Q: The target is a STAS/SEC14 domain-containing protein from Flavobacteriaceae.

Target sequence: MSKKVDLEFGSVEFYDSFAVGVINEGVDLKSCENKYLLNTFENEYKNKPFGFISNRIHSYSVDPTVYKETSELKNLVAIAVVMSNPVQRLSVEIEKLFFDKPFEYFMDLEEAKNWIKTRVQ

Starting minibinder: MSEIEEIFEEIDEEIEEIKEIIKYALKNKDYRKILKELLEIVEEFQEYEKKVEKEEEDEEKRKEAIKLLKQALKQIQRFLAYVLEQAKEKKQ

Predicted structure:
């Protein structure tokens, strides 16, 4: 059983040890949006280790420097990105440069979930 | 394979070729190398955008591809801005 939280710019579905986020079409995710997202993670997981899956089913942009802030959340142990289009890979490779923990991308959500579970064990 | 699919495949191959170069240059703070690679990518994406605009007849496919290319270019430009800022901090 999972819990879903709606945000102004997307939604997050919380599982026991990982969250799956979907950002709305056309959003420009910057520090303000990221801080709100991180606060949502902190409220749900407190100090429990967890992973985050970004399910990129919509086209949106992200300021890659937000991942420096994201890296400081100690109980976030890994990020997985699920891409729906190869062009998204360029953005994701740039983002990966800013996150100093395990960060991988996939074309399949179930593969991402399996990978994340190995990171949080 | 459509023109759009060929462009996206070229993008994927280019990313694979340069990602380790950029990662190494960033680690060694070789900002000139990073800027050079990123500016070349900017030029290529601008050419891809022009090619899609001119050659893809399917309006829906054309609009989606242009949107994706413009979003990728925005990410590249943000990274360029970051690298320039890092170069200014190192210089000072």
């Amino acid at each position: 059983m999972s819990k879903k939280v709606d945000l102004e710019f997307g939604s997050v579905e919380f599982y026991d040890s990982f969250a799956v986020g979907v950002i709305n079409e056309g959003v420009d995710l910057k520090s303000c949006e990221n801080k709100y997202l991180l606060n949502t993670f902190e409220n749900e997981y407190k100090n429990k280790p967890f992973g985050f899956i970004s399910n990129r089913i919509h086209s949106y942009s992200v300021d890659p420097t937000v991942y420096k802030e994201t890296s400081e959340l100690k109980n976030l142990v890994a990020i997985a990105v699920v891409m729906s289009n190869p062009v998204q890979r360029l953005s994701v490779e740039i983002e990966k440069l800013f996150f100093d923990k395990p960060f991988e991308y996939f074309m399949d959500l179930e593969e991402a979930k399996n990978w994340i579970k190995t990171r949080v064990q | 394979m459509s023109e759009i699919e060929e462009i996206f495949e070229e993008i994927d191959e280019e990313i694979e070729e340069i990602k380790e170069i950029i990662k190494y240059a960033l680690k060694n703070k070789d900002y000139r190398k990073i800027l050079k690679e990123l500016l070349e990518i900017v030029e290529e994406f601008q050419e891809y955008e022009k090619k899609v605009e001119k050659e893809e007849e399917d309006e829906e496919k054309r609009k989606e591809a242009i949107k994706l290319l413009k979003q990728a270019l925005k990410q590249i430009q943000r990274f360029l801005a970051y690298v320039l800022e890092q170069a200014k901090e190192k210089k000072q």

How does this design sit?

A: Every structure and outcome here is a computed prediction, not a measurement. The binder's first helix lies along target V87, R89, L90 and L97. Its third runs from the polar loops around target D28 and S59 to a hydrophobic patch at I94 and F98. Each step edits the template, meaning the best design so far.

Q: The first edit is D to Y at position 12. Binder D12 forms a salt bridge and a backbone hydrogen bond with target R89.

A: It comes out behind in the prediction, with no reliable placement on the target. Tyrosine cannot replace the charge pairing, which probably helps hold this pose.

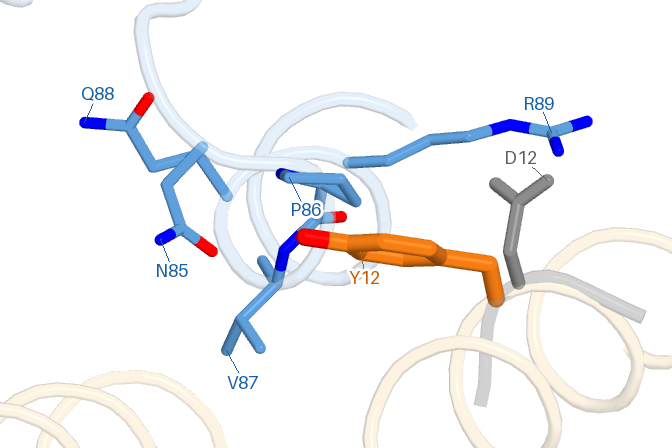
D to Y at position 12, laid onto the earlier pose near target R89, with the old side chain gray, the new one orange and target residues blue. Throughout, dashed lines are the polar contacts of just the one model drawn; the text goes by what most predictions agree on, which may be fewer bonds.

Q: What about F to M at position 8 with K to M at position 23? Binder F8 rests on target N85 and V87, and K23 on L97.

A: The pair falls behind, and the model cannot settle on a pose. Losing the ring or the charge could matter, but the edits are not separated.

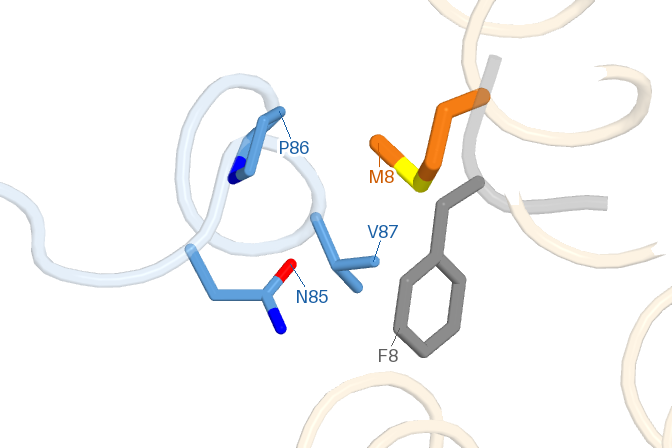
F to M at position 8, beside target N85, P86 and V87.

Q: Next are K to Y at position 67 and F to L at position 79. Binder K67 pairs with target E25 and touches S59, while F79 covers I94, L97 and F98.

A: The prediction puts this behind too, without a dependable pose. A salt bridge and an aromatic ring go together, so neither can be singled out.

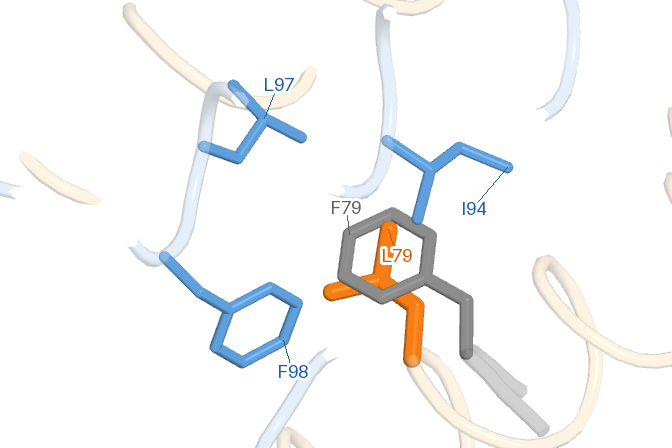
F to L at position 79, facing target I94, L97 and F98.

Q: And F to H at position 79, on that same hydrophobic patch?

A: It comes out far ahead and becomes the template. H79 keeps target I94 and F98, adds P64 and hydrogen-bonds to Y67. The pose shifts: binder I34, E37 and L38 in the second helix reach target L97 or F98, while F8 and D12 give up contacts. A compact ring with a polar edge seems to suit this border between hydrophobic and polar surface.

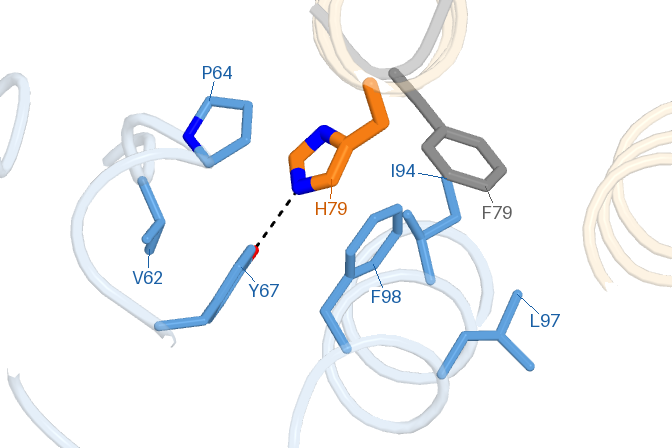
F to H at position 79, among target P64, Y67, I94 and F98.

Q: Binder I76 now leans on target I94. What does I to S at position 76 do?

A: The design drops far behind. S76 touches target L90 instead, the pose moves, and binder I34, E37 and I41 lose hydrophobic contacts. Serine is probably too small and polar to support that packing.

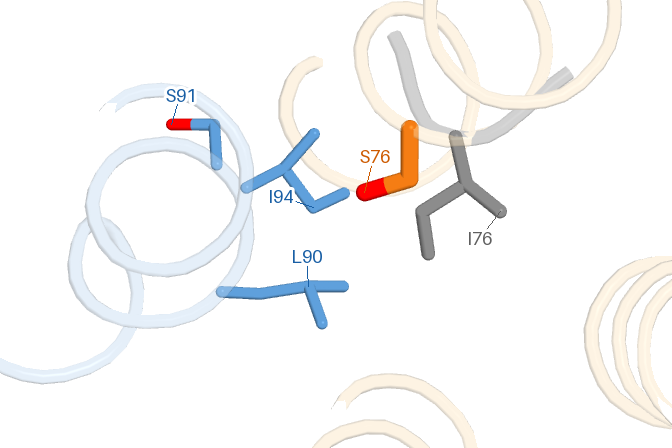
I to S at position 76, near target L90, S91 and I94.

Q: Then H to R at position 79, replacing the ring that nestles among target P64, Y67, I94 and F98?

A: Far behind in the prediction, with no trustworthy pose. A long, charged side chain likely fits poorly in this partly hydrophobic hollow.

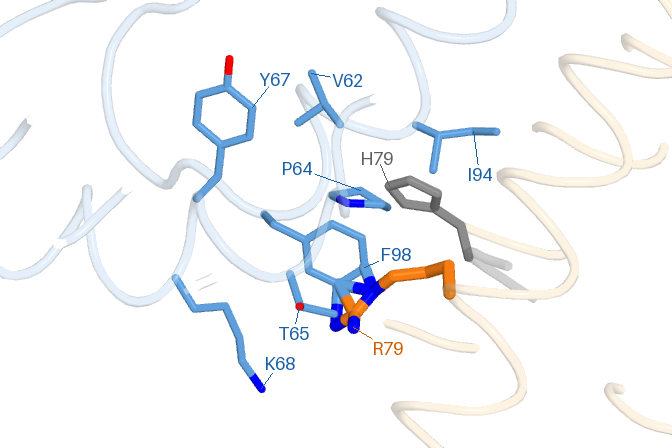
H to R at position 79, with target P64, Y67, I94 and F98.

Q: Next door is R to H at position 78. Binder R78 forms salt bridges with target D28 and D63 and touches P64.

A: This also lands far behind. H78 hydrogen-bonds to target D28 and keeps P64, but the binder shifts, regaining first-helix contacts and losing those of I34, E37 and L38. The ring may be awkward to accommodate in the template's pose.

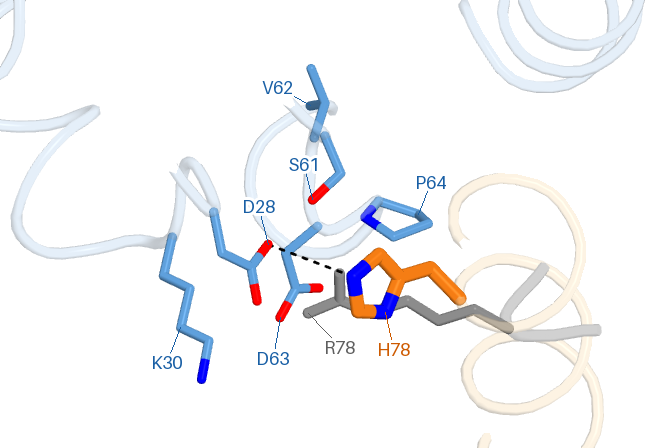
R to H at position 78, near target D28, D63 and P64.

Q: How about I to A at position 41? Binder I41 lies against target E93, I94 and L97.

A: It comes out behind. A41 reaches only target I94, so a methyl group apparently leaves this space underfilled.

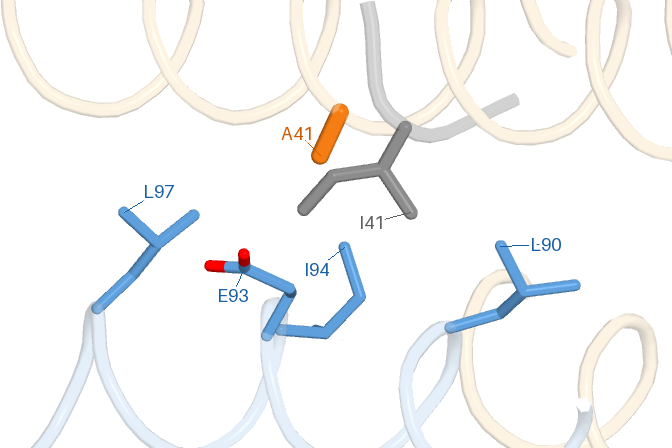
I to A at position 41, opposite target E93, I94 and L97.

Q: What of R to Q at position 78, again replacing the partner of target D28 and D63?

A: The prediction puts it ahead, and it is carried forward. Q78 keeps only target P64, while binder I34, L68 and A72 gain contacts with target L97, Q88 and L90 respectively. The salt bridges appear dispensable, and flexible glutamine may let the helices settle where histidine does not.

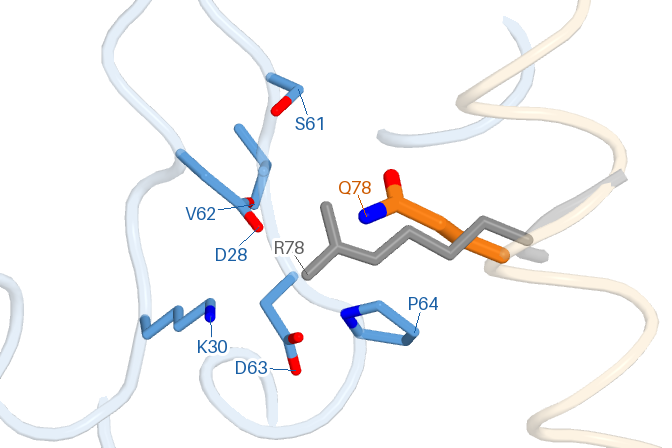
Q in place of R at position 78, near target D28, D63 and P64.

Q: Now come Q to N at position 71 and V to I at position 83. Binder Q71 hydrogen-bonds to target S59, and V83 touches F98.

A: Together they come out ahead and enter the template. N71 bonds to the backbone of target Y60, and I83 stays on F98. Binder Y48 and K74 also pick up target L90 and S61. The shorter amide may fit the loop better, or the larger side chain may cover F98 better; the credit cannot be divided.

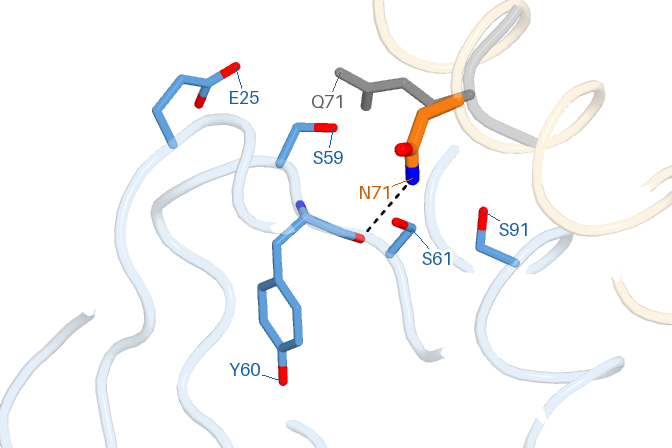
Q to N at position 71, beside target S59, Y60 and S61.

Q: What follows from E to K at position 6 with A to T at position 72? Binder E6 has no lasting target contact, and A72 sits against L90.

A: The result is about level, so the template stands. K6 stays out of the interface, and T72 adds target S91. Nearby contacts trade places, perhaps cancelling out.

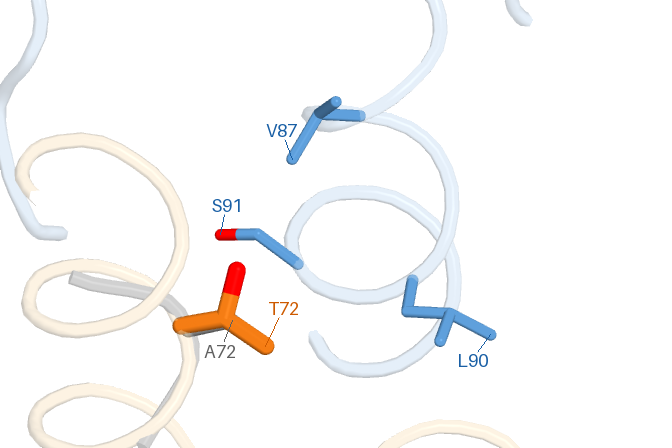
A to T at position 72, near target V87, L90 and S91.

Q: Consider L to V at position 68. Binder L68 spans target N85, V87 and Q88.

A: It finishes far behind. V68 keeps only target V87, and binder L69 loses its hold on that residue. Valine is hydrophobic too, but seems to lack the reach.

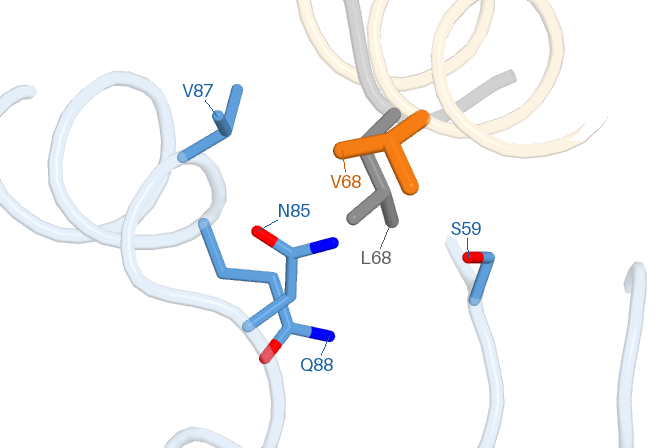
L to V at position 68, by target N85, V87 and Q88.

Q: Suppose L to V at position 68 comes with Q to T at position 75. Binder Q75 touches target S61 and S91 and hydrogen-bonds to E95 and the V62 backbone.

A: The combination is far behind in the prediction. V68 again meets only target V87, T75 only S91, and binder N71 loses its bond to target Y60. Valine alone already does badly, so threonine's share is unclear from this step.

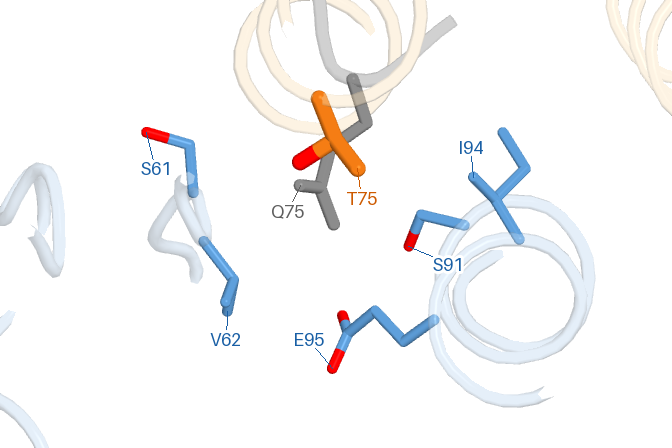
Q to T at position 75, with target S61, V62, S91 and E95.

Q: And I to E at position 41, where isoleucine meets target E93, I94 and L97?

A: That comes out far behind, with no convincing pose. Glutamate would put a charge against hydrophobic residues and beside the acidic target E93, plausibly worse than the gap alanine leaves.

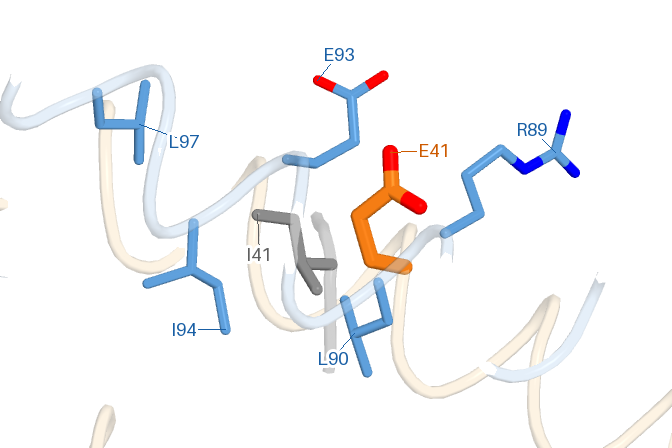
I to E at position 41, facing target E93, I94 and L97.

Q: What about Q to T at position 75 alone, replacing the link to target V62 and E95?

A: The prediction places it far behind. T75 touches target S91 but makes neither hydrogen bond. Threonine is polar, yet probably too short to bridge the loop and the helix.

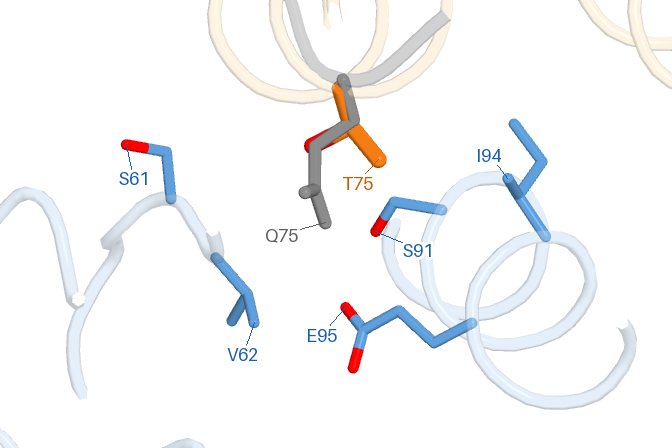
Q to T at position 75, between target V62, S91 and E95.

Q: Then there is L to M at position 38 with Y to E at position 48. Binder L38 only grazes target I94 and L97, and Y48 rests on L90.

A: These come out ahead and are kept. M38 settles against target I94, and E48 lies along V87 and L90. Binder A72 gains a backbone hydrogen bond with target S91, although binder E44 now sits near the like-charged target E93. Methionine's reach may help, but neither edit is isolated.

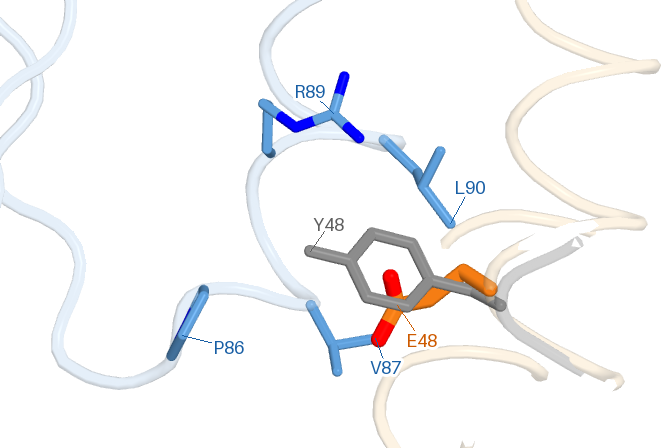
Y to E at position 48, near target V87, R89 and L90.

Q: Which design is best overall?

A: That last template, which carries M38, E48, N71, Q78, H79 and I83. It comes out far ahead of the start, with a confidently predicted interface made by its second and third helices.

Final sequence: MSEIEEIFEEIDEEIEEIKEIIKYALKNKDYRKILKEMLEIVEEFQEEEKKVEKEEEDEEKRKEAIKLLKNALKQIQQHLAYILEQAKEKKQ

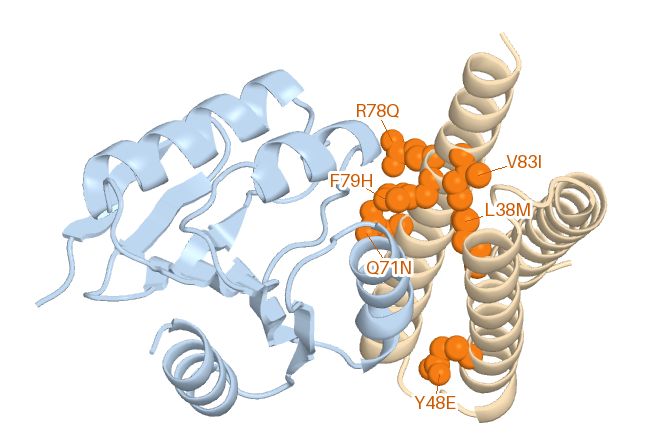
The final complex, with the target pale blue, the binder pale orange and side chains that differ from the start as orange spheres.

Q: What does this target want from a binder?

A: The predictions favor hydrophobic cover along the target helix from V87 to F98. Binder I41 and I76 meet target I94, and L68 spans N85, V87 and Q88, with binder I34, M38, F45 and I83 extending the cover.

Alongside that, they favor polar groups of the right length and shape. Histidine at binder position 79 combines packing with a hydrogen bond to target Y67, and glutamine at 75 links target V62 and E95. Glutamine is preferred at 78, even at the cost of salt bridges. Binder N71 reaches the target Y60 backbone, though its benefit is seen only together with I83.

The predictions argue against shortening binder positions 41, 68, 75 or 76, placing histidine at 78, or pushing charge into the hydrophobic patch with glutamate at 41 or arginine at 79.